Designing a minibinder for a cyanobacterial protein kinase

A tryptophan sits in a loop at one end of our site on a non-specific serine/threonine protein kinase from Cyanobacteriota. Beyond it runs a helix rich in leucine and valine, followed by another loop. Our binder has 67 residues. Every structure here is computed, and each change in binding reflects a model's judgment of the interface rather than a measurement.

Target sequence: MALQHKFGEIIADRYKIINILGEGNSGITYRVEDLQTKQQIALKAFSFQQMTEWKMMELFEREAQILKQLNHPAIPSYLDYFQVDTETEKTFYIAQQLAEGESLATLVTNGWRGDETEVKRIAIELLKILVYLHLQKPSVIHRDLKPHNIILGNDGKIFLVDFGAVKHTYTNFLKSSYR

Starting binder: EKSLLEAIIASFRKKLKELKKAGVFDKEEVPRTARNIAGILFFIRDPDDDFEEFSEEEIEEIIEEIE

Predicted complex (target, then binder):
């Protein structure tokens, strides 16, 4: 069902497709060149073609709203949210700063291993990110923490990506608190 | 092997105690977070290891020992 953009295709007269970075429940993520800034960024696309996809569109919009509120070096910065309509479909986009590096899943598959120092450092850095998220108002709970969602850069920095499974504690808190 | 596991558990115990006392993590999120982070750390250390996720009971024992 997901429409894949081709190499070199230009989205919204601005973003030139370079390659696919990943596919998930909430869409396909592309590496693109921003023709206005000449910088490479991540562009996640979700195509809405049927009414049965309403919940998925709602989750995609929620991901954008969550990312927009966040400002942390380990979370790729939100840049924009927009849609492009054709006569047959609507496609929604989230633009974010590109997380340079490889996922822990890819690194390990290719032979990389963490020694004891790296294991401890990564645990601490992940906890710091989760503390930041939990302290947001409303609190942001990342519920899909796994090697595929953690990017390790060449300089040792880590990034947490894919907030498509995240929920706001505010929404759940209101339901449980007002009973 | 044993030294690495002990270091991971000690690190989680210390951080979980601090975060629970600070009110940052609620009771339900602590065991999920501990399980997820431990799984990631064992994966990058030894992906062929027969790591079994901590049971909810085991995680609660770890948390109680922090106090």
């Amino acid at each position: 069902m997901a429409l894949q953009h081709k190499f070199g295709e230009i989205i919204a007269d601005r973003y030139k497709i370079i390659n696919i970075l990943g596919e998930g429940n909430s869409g396909i993520t592309y590496r693109v060149e921003d023709l206005q800034t000449k910088q490479q960024i991540a562009l996640k696309a979700f195509s809405f073609q049927q009414m049965t996809e309403w919940k998925m569109m709602e989750l995609f919009e929620r991901e954008a709203q969550i990312l927009k509120q966040l400002n942390h070096p380990a979370i790729p910065s939100y840049l924009d949210y927009f849609q492009v309509d054709t006569e047959t479909e609507k496609t929604f986009y989230i633009a974010q700063q590109l997380a340079e590096g490889e996922s822990l899943a890819t690194l390990v598959t290719n032979g990389w291993r963490g020694d004891e120092t790296e294991v401890k450092r990564i645990a601490i850095e992940l906890l710091k990110i989760l503390v930041y998220l939990h302290l947001q108002k409303p609190s942001v709970i990342h519920r899909d923490l796994k090697p595929h969602n953690i990017i390790l850069g060449n300089d040792g920095k880590i990034f947490l990506v894919d907030f498509g499974a995240v929920k706001h504690t505010y929404t759940n808190f209101l339901k449980s608190s007002y009973r | 092997e044993k030294s690495l596991l002990e270091a991971i558990i000690a690190s989680f115990r210390k951080k979980l105690k601090e975060l629970k006392k600070a009110g940052v993590f609620d009771k339900e999120e602590v065991p999920r977070t501990a399980r997820n982070i431990a799984g990631i750390l064992f994966f990058i250390r030894d992906p062929d290891d027969d790591f079994e996720e901590f049971s909810e009971e085991e995680i609660e024992e770890i948390i109680e020992e922090i106090e």

That tryptophan is W112, and every residue numbered above 100 is likewise the target's, while the rest are the binder's. Each round mutates the incumbent, the best design so far.

What does L4F+N36L+I37V+I40M do? It gives a much poorer predicted binder, with no reliable placement on the target. Originally L4 touches E116, while N36, I37 and I40, on the binder's second helix, converge on L145. Reshaping that cluster may spoil the fit, but no single mutation can be blamed.

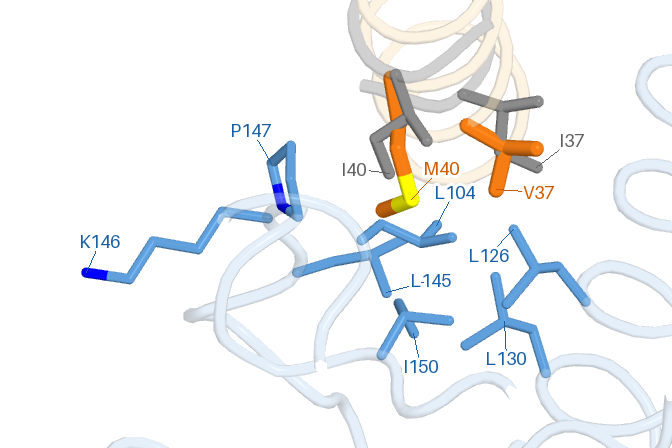
I40M and I37V near L145, P147 and I150, with old side chains gray, new ones orange and target residues blue. In every panel, a dashed line is a polar contact in that particular model; the discussion ignores those that don't recur across predictions.

How about L41M+F43W? The predicted effect is negative. M41 keeps V119 and A123 and adds I122, while W43 meets A105, V108 and P147, just as phenylalanine does. These contacts don't explain the decline.

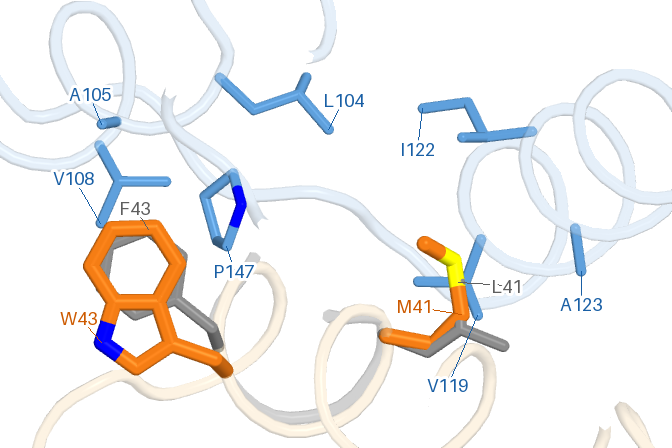
F43W and L41M with the target's V108, P147, V119 and I122.

What happens with V24L+E29M, in the binder's loop? Predicted binding is far poorer. V24 normally rests against V131 and L135 and makes a backbone hydrogen bond to H134, while E29 touches I141. The variant has no trustworthy pose, so its contacts are unknown.

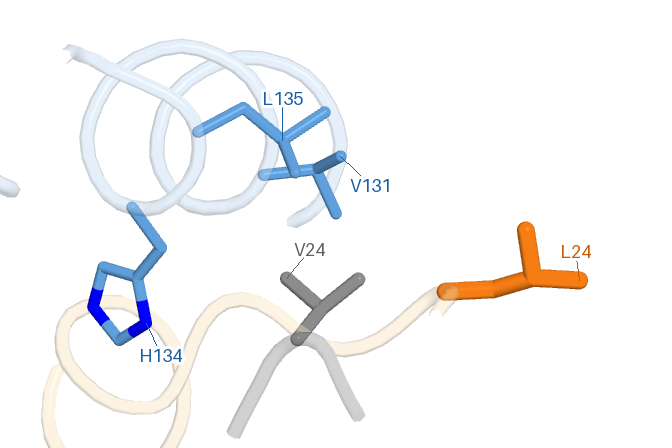
V24L, laid onto the earlier pose, beside the target's V131, H134 and L135.

Where does F25W+I40L take us? To a much poorer predicted binder, again without a dependable pose. In the incumbent, F25 leans on H134, and I40 nestles among L145, K146, P147 and I150. A larger ring or different branching could upset either fit.

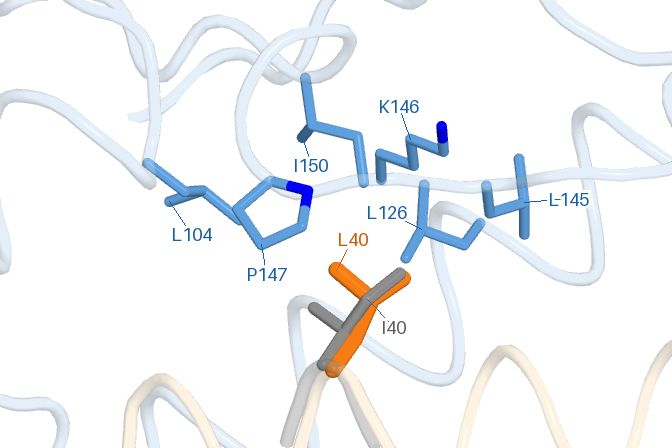
I40L among the target's L145, K146, P147 and I150.

And F25L+E29T? The predicted effect is strongly negative, and the binder's position becomes uncertain. Both side chains shrink, which may deprive the loop of its support on H134 and I141.

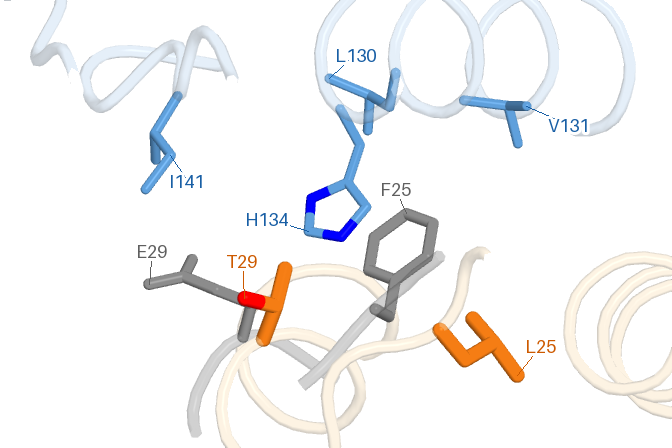
E29T and F25L near the target's H134 and I141.

What would you expect from F43R+R45L? This is a far poorer predicted binder that cannot be placed confidently. Arginine brings charge to a position facing nonpolar A105, V108 and P147, a plausible cost, though replacing R45 beside V119 may also matter.

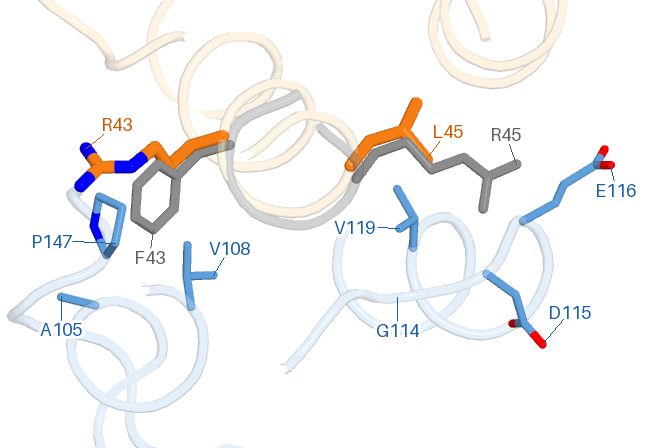
R45L and F43R with the target's V108, E116, V119 and P147.

How does T33E+I44L fare? It is a poorer predicted binder. T33 only grazes L130, whereas E33 lies against L130, H134, I141 and L145. L44 keeps L104 and W112 and gains I122, but loses V108, V119 and the backbone hydrogen bond with G114. The binder shifts, taking F25 off H134 and R45 off V119. Charge in a largely oily patch, or the lost bond, may be responsible.

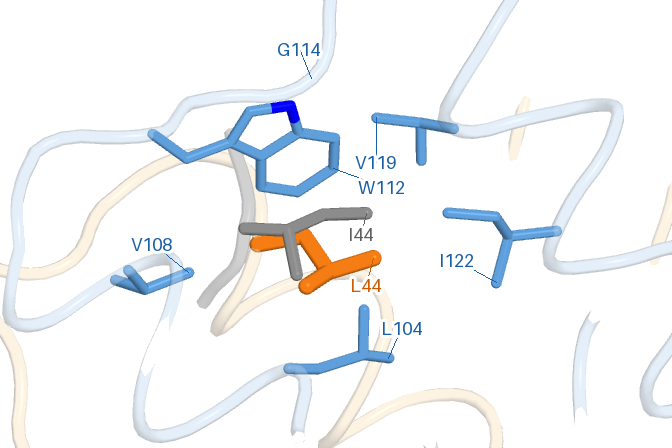
I44L beside the target's L104, W112, G114 and I122.

What follows from L41M+P47G? The predicted effect is positive, and this becomes the incumbent. M41 retains V119 and A123, glycine nearly gives up proline's contacts with V108 and R113, and I44 gains I122. Perhaps a freer backbone lets the helix end settle. Since L41M also appears in round two, the contrast points to its partners, favoring P47G over F43W.

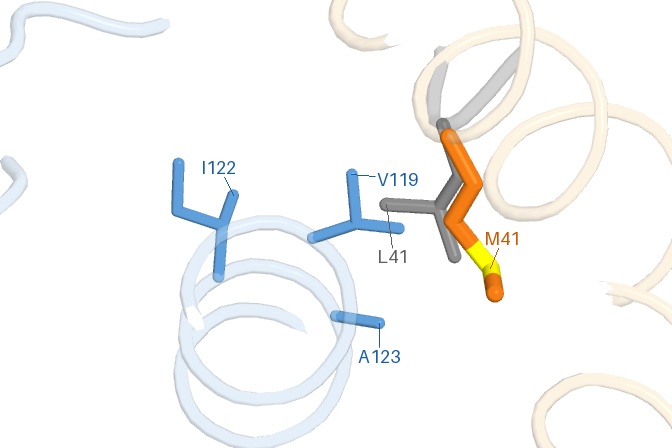
L41M against the target's V119, I122 and A123.

What about V24F+F25R+E28I+M41A? We get a poorer predicted binder. F24 touches H134 but lets go of V131 and L135. R25 merely brushes H134, where F25 also reaches L127 and L130, and position 28 stays uninvolved. A41 loses A123 and scarcely reaches V119. Reduced nonpolar packing is a likely cause.

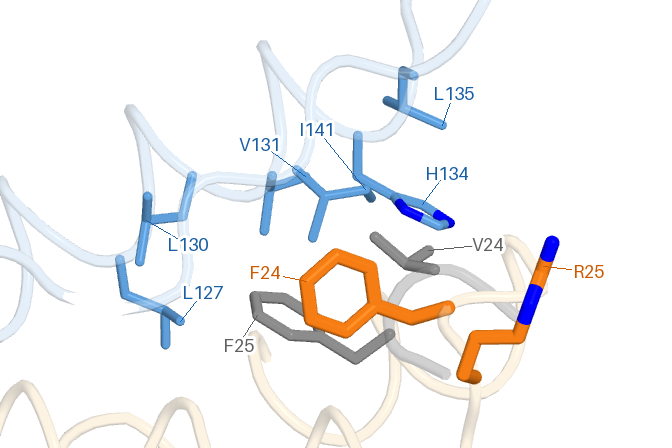
V24F and F25R near the target's L130, V131, H134 and L135.

Which way does I37V+I44V go? It makes a better predicted binder, and both mutations carry forward. V37 keeps A123 but leaves L145. V44 releases V108 and I122 while holding L104, W112, V119 and the G114 backbone bond. Lost contacts hardly explain a gain, though smaller, still beta-branched side chains might seat the helix more comfortably.

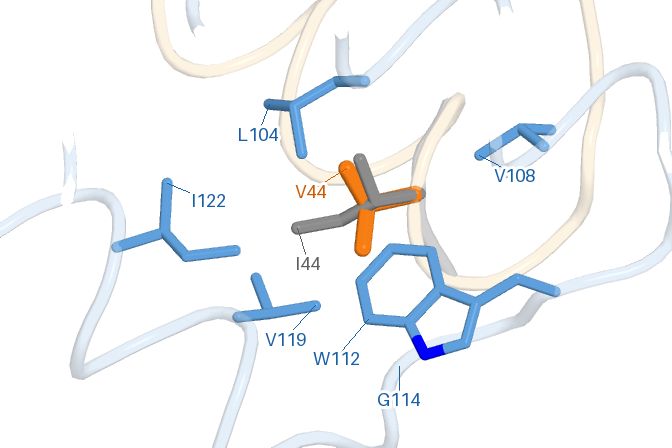
I44V with the target's L104, W112, G114 and V119.

What comes of S11E+K15Y+E29D+R45Y? Its predicted effect is positive, giving a new incumbent. Serine has no steady partner, but E11 touches I124 and forms a salt bridge with K120. Y15 extends from lysine's L127 contact to L130 and V131 and hydrogen-bonds to H134. D29 stays on I141, and Y45 trades a salt bridge with E116 for packing along D115, E116 and V119. Broader coverage probably helps, though the credit cannot be divided.

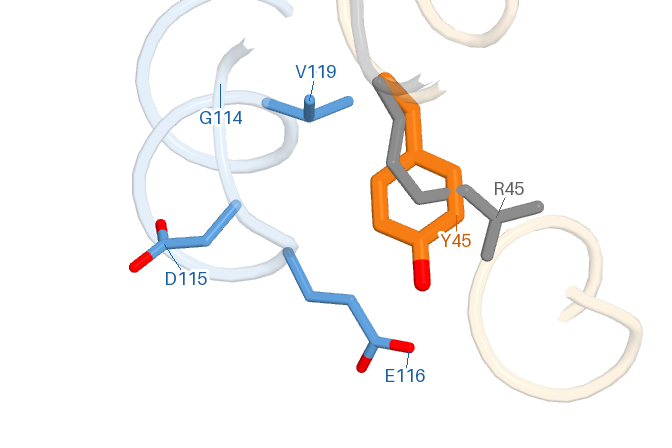
R45Y alongside the target's D115, E116 and V119.

How would you call L16I+A22Y? The result is a much poorer predicted binder. Position 16 has no steady target contact either way, and Y22 rests on L135, which alanine only skims. Elsewhere E11 loses K120, so the mutations may disturb how the first helix sits.

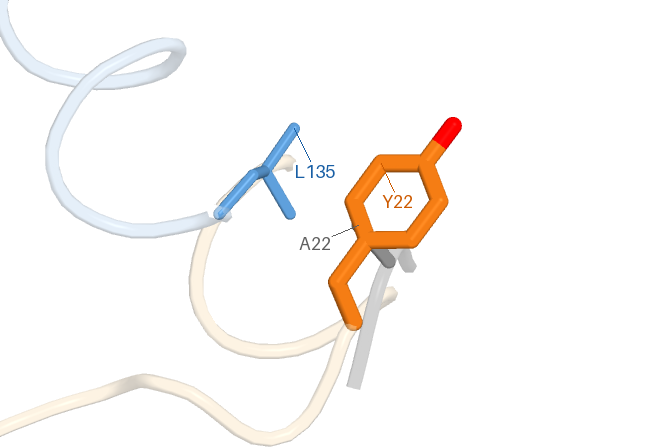
A22Y next to the target's L135.

Suppose we try N36R+I40T? The predicted effect is large and negative. R36 keeps L145 and adds a hydrogen bond to the backbone of R143, while T40 retains only P147 from isoleucine's pocket. E11 parts from K120, and R32 stops packing on R143. Positive charge crowding near R143 and a less filled pocket are both possible causes.

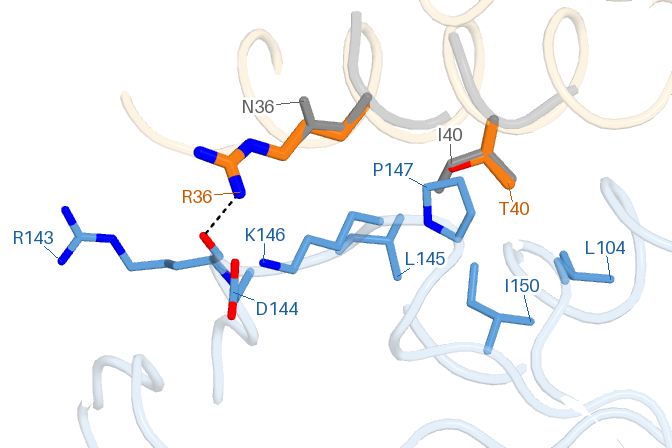
I40T and N36R with the target's R143, L145 and P147.

What does N36W+D46E bring? A far poorer predicted binder. W36 touches L145 as asparagine does, and position 46 goes from grazing R113 to a backbone hydrogen bond with it. R32 loses its packing on R143, but that seems too little to explain the drop.

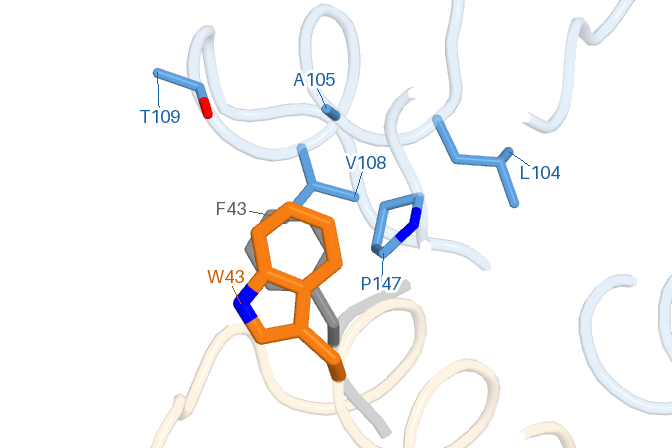
N36W beside the target's L145.

And what of Y15F+E18R+D29N+F43W? Here the predicted effect is sharply negative. F15 keeps its nonpolar partners but lacks the hydroxyl that bonds to H134, and N29 nearly leaves I141. R18 still meets V131, and W43 keeps phenylalanine's partners. The missing bond, the lost acidic groups or the bulkier ring could each contribute.

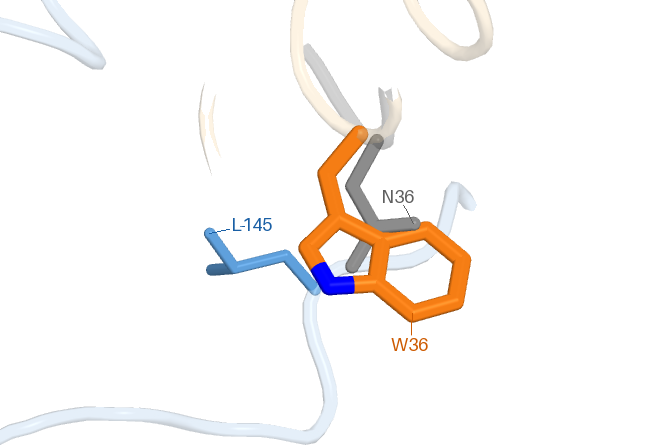
F43W over the target's A105, V108 and P147.

Where does F12M+L19F+R32N+D46E land? It is a much poorer predicted binder. M12 adds A123 to L127, F19 exchanges H134 for L130, N32 leaves R143, and position 46 still just skims R113. The E11 salt bridge with K120 also disappears, suggesting that the first helix has repacked unfavorably.

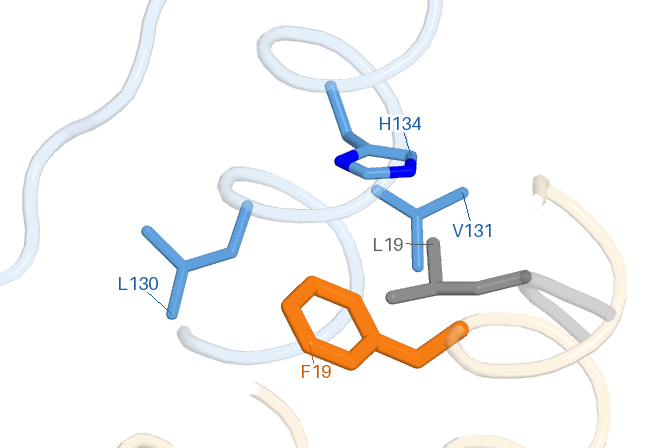
L19F near the target's L130, V131 and H134.

What do you make of L4I+I40T? The predicted effect is about neutral, and the incumbent stays. I4 keeps E116 but loses V119, T40 retains only P147, and the E11 salt bridge goes. Neither that bridge nor a full pocket at position 40 seems indispensable, which shifts suspicion in round thirteen toward N36R.

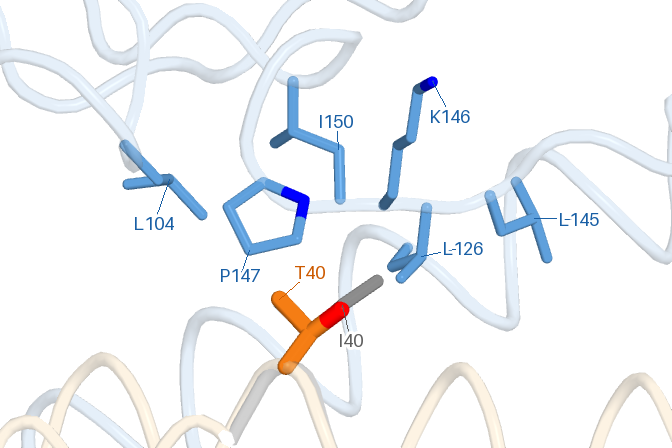
I40T with the target's L145, K146, P147 and I150.

The best design is therefore round eleven's, carrying S11E+K15Y+E29D+I37V+L41M+I44V+R45Y+P47G. It is a far better predicted binder than the start, with a confidently modelled interface.

Final binder: EKSLLEAIIAEFRKYLKELKKAGVFDKEDVPRTARNVAGIMFFVYDGDDDFEEFSEEEIEEIIEEIE

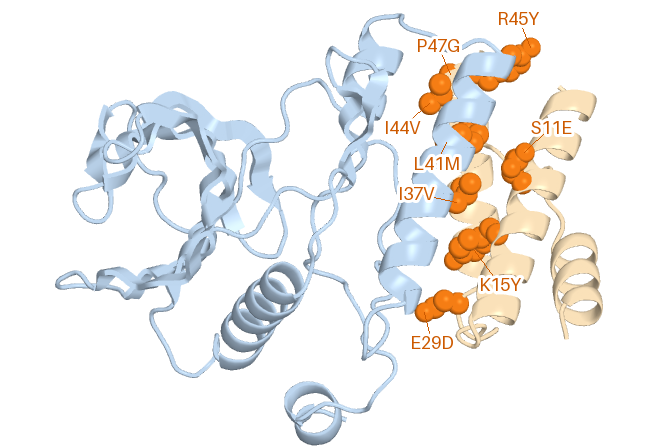
The whole final complex, with the target pale blue, the binder pale orange and side chains that differ from the start as orange spheres.

So what does this target want? The predictions favor a second helix with well-sized nonpolar side chains: valine at 37, methionine at 41 against V119 and A123, phenylalanine at 43 over V108 and P147, and valine at 44 beside W112, its backbone bonded to G114. Isoleucine fills the pocket at 40, though threonine appears tolerable. Around this core they favor tyrosine at 15 reaching H134, tyrosine at 45, glutamate at 11 near K120 and glycine at 47, with V24, F25 and an acidic residue at 29 in the loop.

They lean against tryptophan or arginine at 43, replacing N36 with something bulkier, and remodelling the loop's nonpolar residues. Because every mutation comes with companions, these preferences remain inferences. Added contacts alone are a poor guide, since several variants gain them and still make poorer predicted binders.